# A minibinder interface with a DUF2442 domain-containing protein

Target, a DUF2442 domain-containing protein from Pseudomonadota: MKIVKKHRWRKATDINREYAFFELIDGETPIFDIGFTDEGVLEVSFNPNIDGMVIAWDQLLLMLNEGKSLAEGDR

Starting minibinder, 71 residues: MKSSVDIILDALEKGKGGKVKMDDPSPDKPNIRRVVIPKSENIIIIVEFVKAEDGKLVLKNVYEAPKPKKN

A model of the two together, with the target as the first chain:
Amino acid sequence: MKIVKKHRWRKATDINREYAFFELIDGETPIFDIGFTDEGVLEVSFNPNIDGMVIAWDQLLLMLNEGKSLAEGDR
Amino acid sequence: MKSSVDIILDALEKGKGGKVKMDDPSPDKPNIRRVVIPKSENIIIIVEFVKAEDGKLVLKNVYEAPKPKKN
């Protein structure tokens, strides 16, 4: 059971996507990414290696809001 | 219309706080993952994710359900 203790953001691009996306990293472990689709919809995708992971409610809320702000600011 | 981020944020804001756990997949639905968010004494919020072709988990559904009874 893992709780996110320290996180950082990494901006990434994909040749098949119009907009950059932002990855949340806990140490070296990717947790999720947030970014706009080509259709302009803000989406989040969780890394499947988080199966059974426990995240504090406050941390998840904070991290999703941070990612949303980063993606909206970069658009 | 509503982004998956906004849908998940709404679900978290309706919850009572505490800890959020991604449940292990069931054998019957190996590509589905659920996050259970307590809302009240009798109600939980279920956030369901499906495993996409790239292996990432993307939002499928959000709904309220009764809290499971203890045996």

The site on the target combined exposed strand backbone, at Leu42 to Phe46 and Gly52 to Ile55, with a hydrophobic surface that included Phe46 and the helical residues Trp57, Leu60, Leu61 and Leu64. Its charged residues included Asp33, Glu43, Asp51 and Lys68. The binder met this site with its first helix, four strands and nearby loops.

All structures and binding outcomes described here came from prediction, and none was measured. Each variant was made from, and compared with, the best design up to that point, called the baseline.

## The fourth strand and the first helix

K56L scored below the baseline. Lys56, in the binder's fourth strand, had formed a salt bridge with target Asp33 and rested against Ser45. With leucine there, the binder could not be placed reliably on the target. A purely hydrophobic side chain may have been a poor match for these polar neighbours.

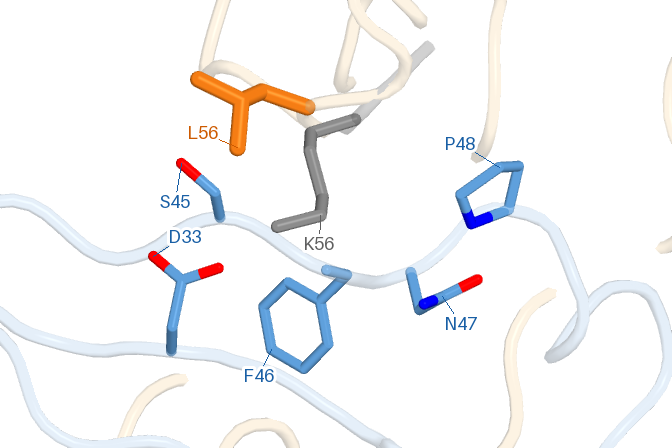
K56L laid onto the baseline pose near target Asp33 and Ser45, with the old side chain gray, the new one orange and target residues blue. Each close-up shows one of several predicted models, with close polar atoms joined by dashes; the description keeps to bonds found in a majority of the models.

V5L+K21D+I44L underperformed in silico and gave no dependable complex. In the binder's helix, Val5 had nestled among target Ile34, Leu42, Glu43 and Val44. Binder Lys21 had touched target Val54, while binder Ile44 had no steady partner across the interface. Leucine may have crowded the space that valine filled, but any of the three substitutions could have been responsible.

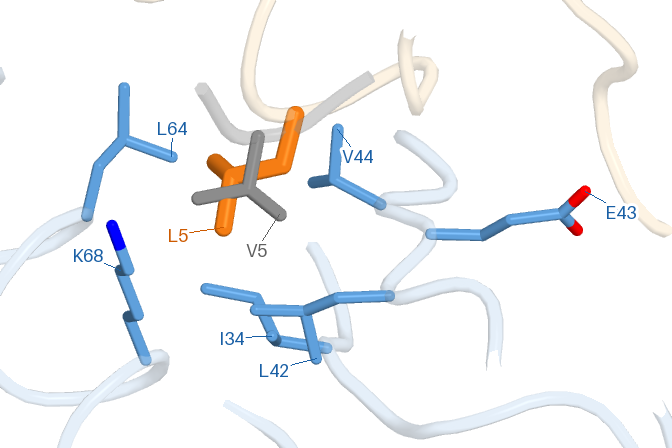
V5L among target Ile34, Leu42, Glu43 and Val44.

L12I was expected to reduce affinity. Binder Leu12 had lain against target Trp57, Leu60 and Leu61, with its backbone hydrogen-bonded to Trp57. The variant's position on the target was uncertain. Isoleucine is as large as leucine but branches closer to the backbone, which suggested that shape mattered here as well as hydrophobicity.

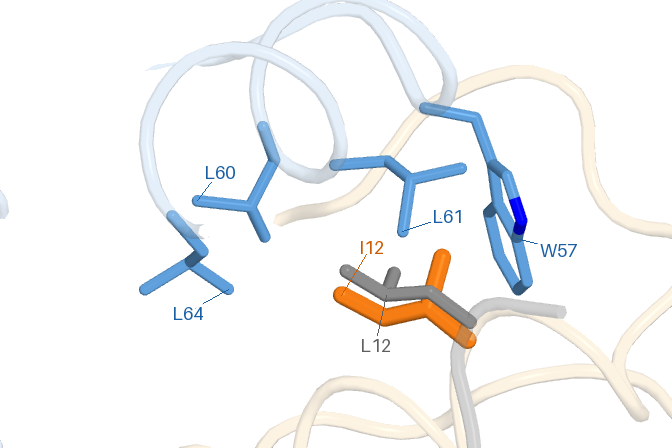
L12I beside target Trp57, Leu60 and Leu61.

S4I+K56Y+L57Q scored below the baseline. Binder Ser4 had hydrogen-bonded to the target backbone at Leu42 and Val44, and binder Leu57 had paired its backbone with target Phe46 while contacting that residue and Pro48. The variant gave up a small hydroxyl side chain, the charge facing target Asp33 and a hydrophobic side chain all at once. No reliable complex emerged, and the effects could not be separated.

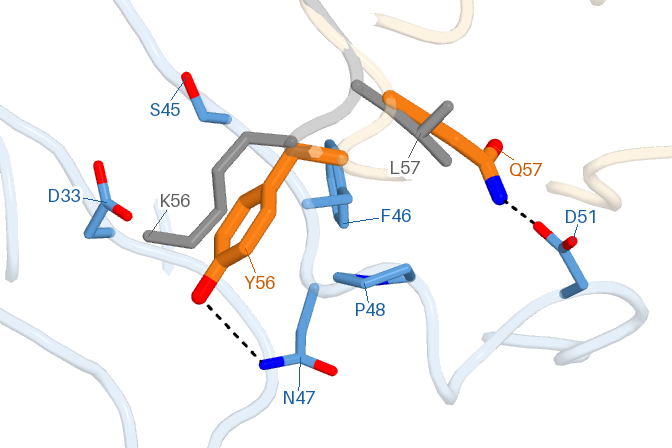
K56Y+L57Q near target Asp33, Ser45, Phe46 and Pro48.

## Where the helices meet

L9R outperformed the starting design in silico and became the baseline. Binder Leu9 had contacted target Leu64 and Asn65. Arginine lay along Leu61 and Leu64 and hydrogen-bonded to Asn65, while binder Glu13 gained a contact with target Leu61. Arginine's hydrocarbon stem and polar tip plausibly suited this mixed surface, although its charge came close to the similarly charged target Lys68.

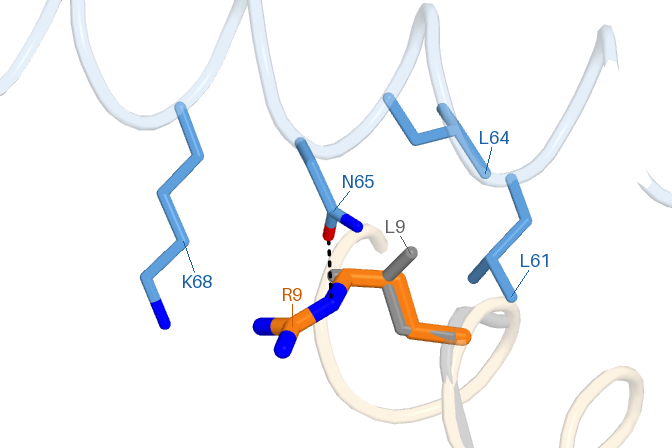
L9R beside target Leu61, Leu64, Asn65 and Lys68.

V5L+K56R scored far below the new baseline. The binder lacked a well-defined placement, so neither the hydrophobic contacts of its position 5 nor the salt bridge from position 56 to target Asp33 could be confirmed. Both substitutions preserved chemical class while enlarging the side chain. V5L had now appeared in two poorer variants, which cast suspicion on it without isolating it.

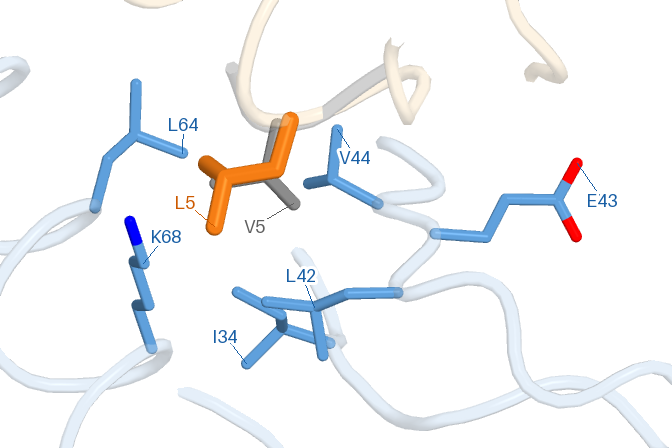
V5L with target Ile34, Leu42, Val44 and Leu64.

I8S was expected to reduce affinity sharply. In the baseline, binder Ile8 had leaned on target Leu64, whereas the serine variant yielded no trustworthy arrangement of the two proteins. A small polar side chain probably left a gap in the hydrophobic packing between the helices.

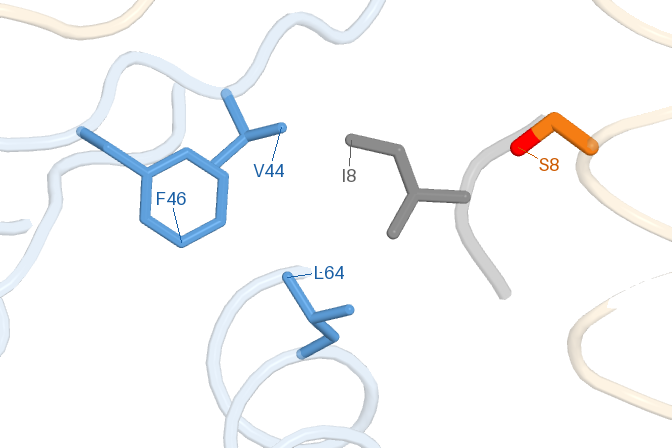
I8S laid onto the baseline pose near target Val44, Phe46 and Leu64.

## The binder's strands

V35M+V58K scored far above the baseline, and both substitutions were carried forward. In the binder's second strand, Val35 had made no steady target contact, but the longer methionine reached target Phe46 and Leu60. In the fourth strand, Val58 had only grazed target Val44 and Ser45. Lysine formed a salt bridge with Glu43 and lay against Ser45, to which it also hydrogen-bonded.

Elsewhere, binder Asp24 gained a hydrogen bond to the backbone of target Gly52, and binder Pro25 met target Asp51. Binder Ser4 lost a hydrogen bond to target Glu43, and binder Glu13 and Lys21 lost contact with target Leu61 and Gly52, respectively. Each longer side chain appeared to have reached a chemically compatible partner, but their shares of the gain were unknown.

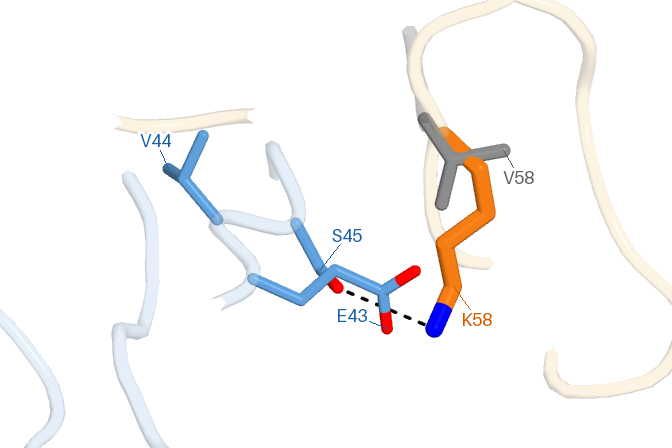
V58K beside target Glu43, Val44 and Ser45.

V20S underperformed in silico. Val20, in the binder's first strand, had paired its backbone with target Ile55 and packed against Trp57 and Leu60. Serine kept the pairing and added a hydrogen bond to the Ile55 backbone, but lost both hydrophobic contacts. Binder Val5 also lost touch with target Glu43. The extra hydrogen bond apparently did not repay the lost packing.

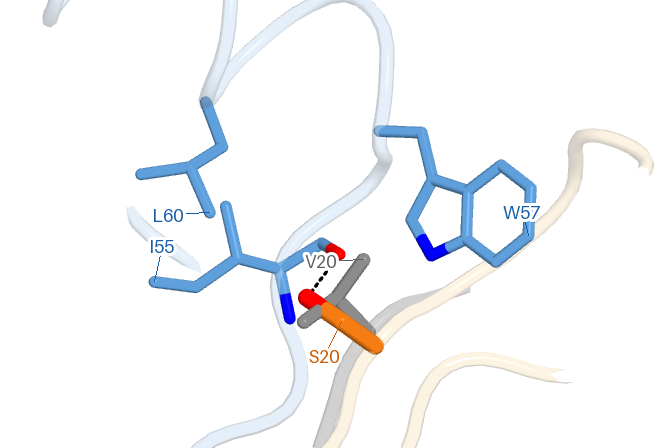
V20S beside target Ile55, Trp57 and Leu60.

## The amino terminus and the helical face

The reversion R9L scored about level with the baseline, which retained Arg9. Leucine again contacted target Leu64 and Asn65, giving up the Leu61 contact and the Asn65 hydrogen bond but removing the positive charge near Lys68. Binder Val5 gained a contact with that lysine. These effects may have cancelled, and arginine's earlier advantage seemed to depend on the rest of the design.

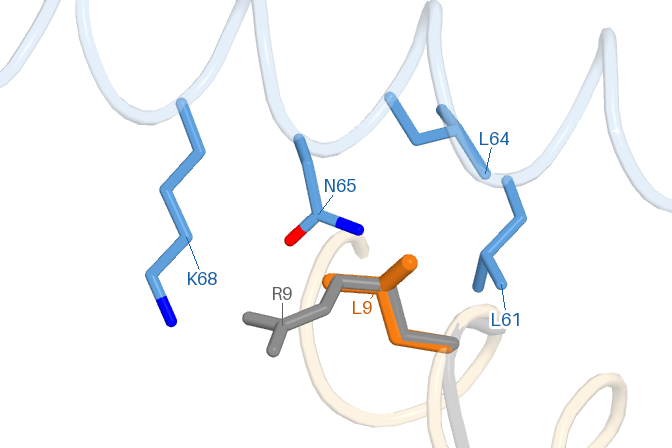
R9L beside target Leu61, Leu64, Asn65 and Lys68.

M1S was expected to enhance affinity and joined the baseline. Binder Met1 had rested on target Val41, which serine merely brushed. The only other change brought binder Asp24 close to the like charge of target Asp51. These contacts did not explain the improvement.

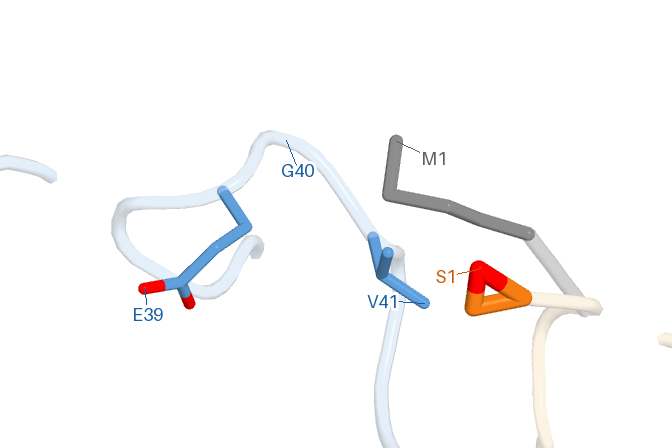
M1S near target Glu39, Gly40 and Val41.

L12Q underperformed by a wide margin in silico. Glutamine still contacted target Trp57, Leu60 and Leu61, and a hydrogen bond to the Trp57 backbone replaced the one made by the binder's backbone. Binder Val5 lost its contact with target Glu43, and binder Asp24 no longer approached target Asp51. The likely cost lay in pressing a polar amide against a hydrophobic patch, where it would shed water with little compensation.

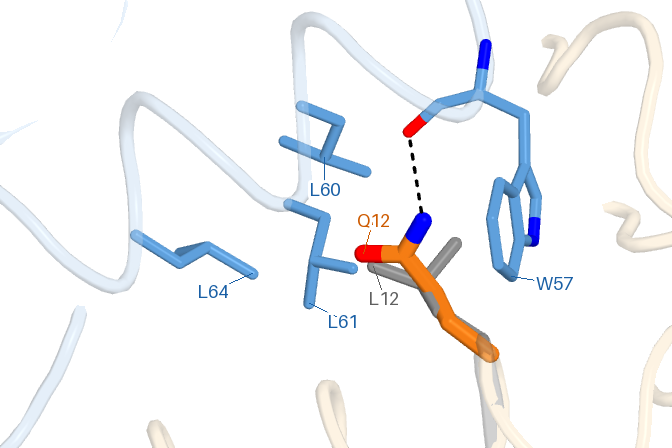
L12Q against target Trp57, Leu60 and Leu61.

## The loop beside target Asp51 and the backbone contacts

D24K left the expected affinity about unchanged and was not adopted. Binder Asp24 had hydrogen-bonded to the backbone of target Gly52 while sitting near the negative Asp51. Lysine touched both residues but formed no salt bridge. Relief of repulsion may have been offset by loss of the hydrogen bond.

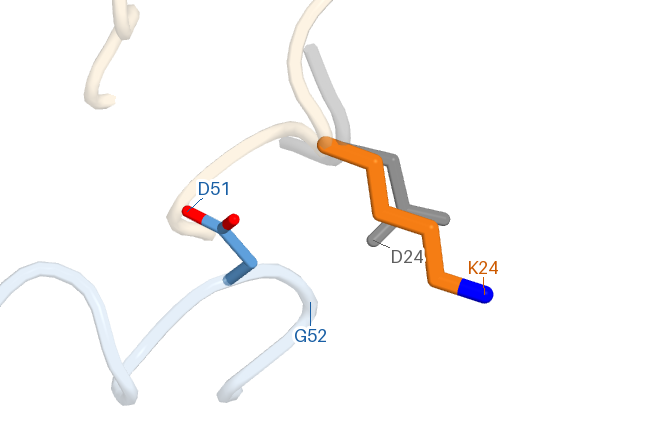
D24K beside target Asp51 and Gly52.

S4L+P25D+L57N scored far below the baseline, with no reliably modelled complex. S4L removed the hydroxyl that had bonded to the backbone of target Val44. P25D put an acid where proline had touched target Asp51, and L57N put a polar amide where leucine had met target Phe46 and Pro48. Each was a plausible liability, but this variant could not distinguish among them.

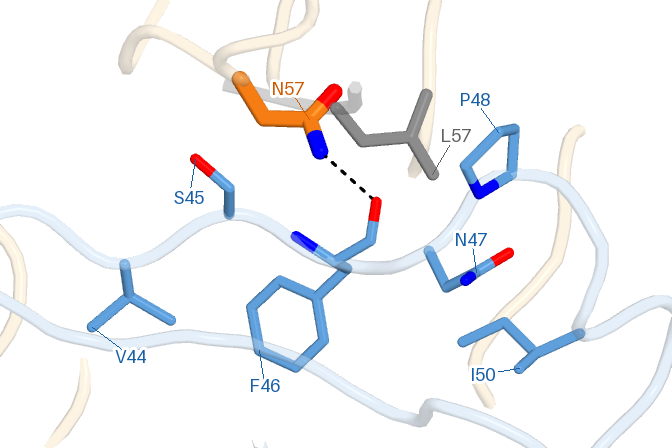
L57N near target Phe46, Pro48 and Ile50.

L12M scored on a par with the baseline, and leucine stayed. Methionine preserved the binder's backbone hydrogen bond to target Trp57 and the packing against Trp57, Leu60 and Leu61. Together with the isoleucine and glutamine results, this suggested that binder position 12 needed a hydrophobic side chain with no branch next to the backbone.

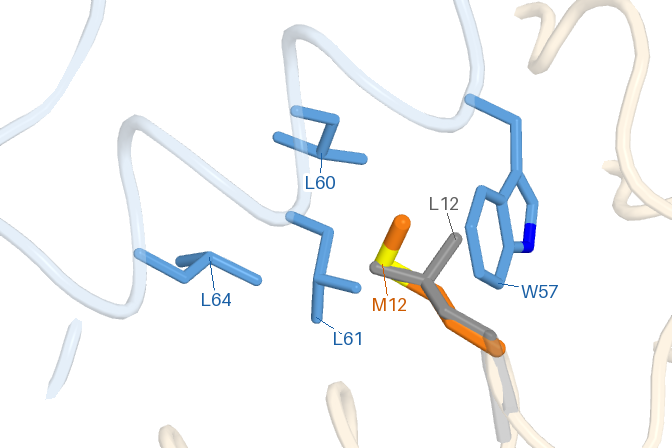
L12M against target Trp57, Leu60 and Leu61.

On its own, S4L was expected to reduce affinity greatly. Leucine kept the backbone pairing with target Leu42 and touched Glu43, but could not make serine's hydrogen bond to the Val44 backbone. Neighbouring binder Ser3 also lost its bond to the backbone of target Leu42. Ser4 thus appeared to support a small network along the target's strand, and its replacement could have been enough to account for the S4L+P25D+L57N result.

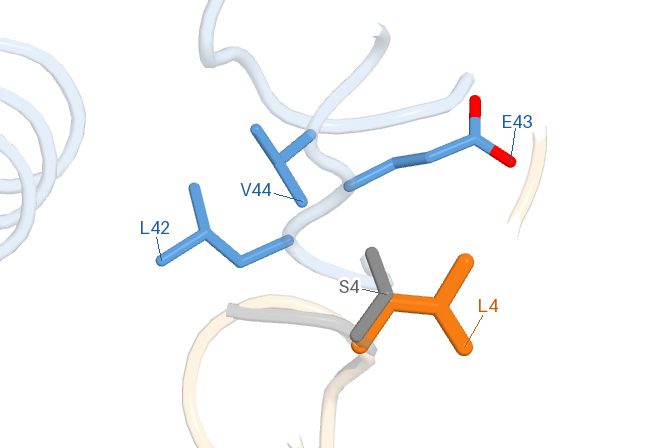
S4L beside target Leu42, Glu43 and Val44.

## The charged rim

D6Q roughly matched the baseline in silico and was not carried forward. Binder Asp6 had formed a salt bridge with target Lys68, whereas glutamine found no steady partner. The ion pair apparently contributed little, as is common where water competes for surface charges.

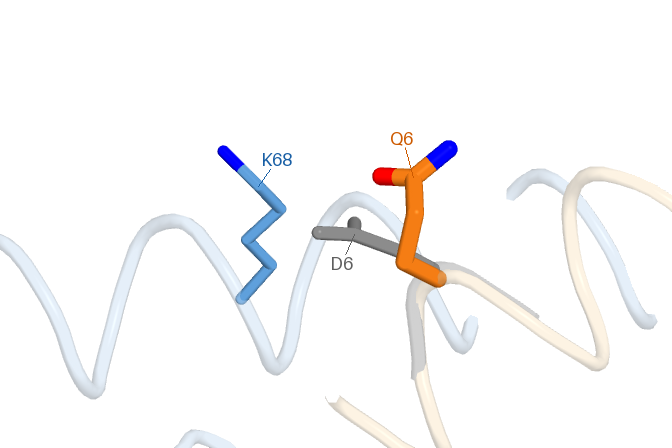
D6Q near target Lys68.

D24H made little difference to expected affinity, so the baseline stood. Like lysine, histidine touched target Asp51 and Gly52, removing both the close approach of like charges and the hydrogen bond to Gly52. Binder position 24 seemed tolerant of quite different polar side chains.

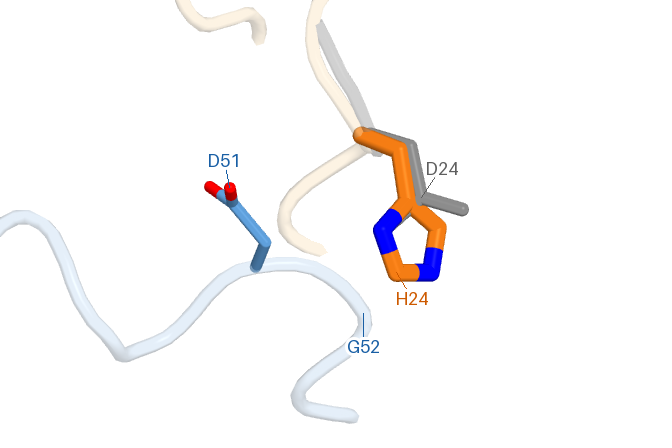
D24H beside target Asp51 and Gly52.

R9L+D24K+K56N outperformed the baseline in silico and replaced it. Binder Leu9 contacted target Leu64 and Asn65, and binder Lys24 touched target Gly52. Each gave up a hydrogen bond but removed a like-charge pairing, with target Lys68 and Asp51 respectively. Binder Asn56 lost the salt bridge to target Asp33 and only skimmed that residue and the stretch from Ser45 to Pro48.

R9L and D24K had each been neutral alone, and K56N was never tested singly, so the gain could have come from asparagine or from the combination. The Asp33 salt bridge was dispensable in this setting, which suggested that K56L had suffered from more than the loss of charge.

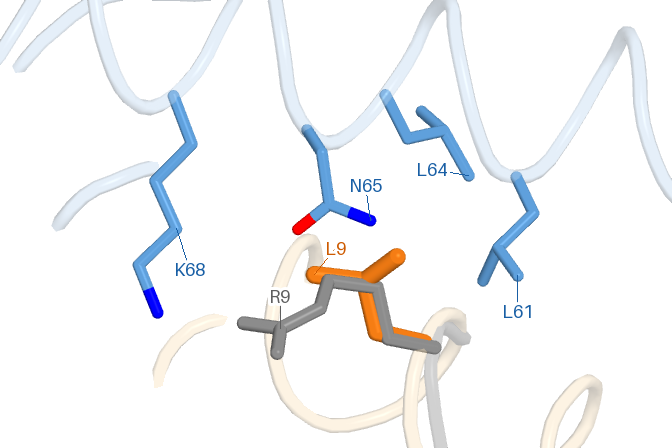
R9L with target Leu61, Leu64, Asn65 and Lys68.

## The whole interface

The best design overall was the R9L+D24K+K56N variant. It differed from the start by M1S+D24K+V35M+K56N+V58K, with position 9 back at leucine. It scored far above the starting design, and its interface was predicted with confidence.

Final minibinder: SKSSVDIILDALEKGKGGKVKMDKPSPDKPNIRRMVIPKSENIIIIVEFVKAEDGNLKLKNVYEAPKPKKN

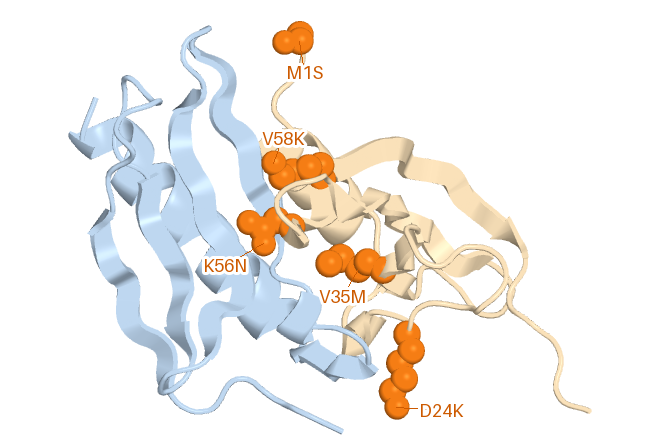
The final complex, with the target pale blue, the binder pale orange and the side chains that differ from the start as orange spheres.

The predictions favored a binder that paired with the target's exposed backbone, through binder positions 4, 18, 20, 22 and 57, and covered the hydrophobic surface alongside. Binder position 4 did best with serine, whose hydroxyl reached the backbone of target Val44. Against the target helix, the preferred binder residues were isoleucine at 8, leucine or methionine at 12, and valine at 20. Binder Met35 and Lys58 were favored as a pair, reaching target Phe46 and Leu60, and Ser45, respectively, although the lysine's salt bridge to target Glu43 was not evident in the final model. Binder Val5 and Leu57 also looked worth keeping, though they were changed only in combinations.

The predictions disfavored polar side chains at binder positions 8, 12 and 20, isoleucine at 12, and leucine at 4 or 56. They allowed more freedom at positions 6, 9 and 24, accepted asparagine at 56 in combination, and preferred serine to methionine at 1 for no evident reason. Overall, they favored well-fitted hydrophobic packing and hydrogen bonds to the target's backbone over the preservation of any one surface salt bridge.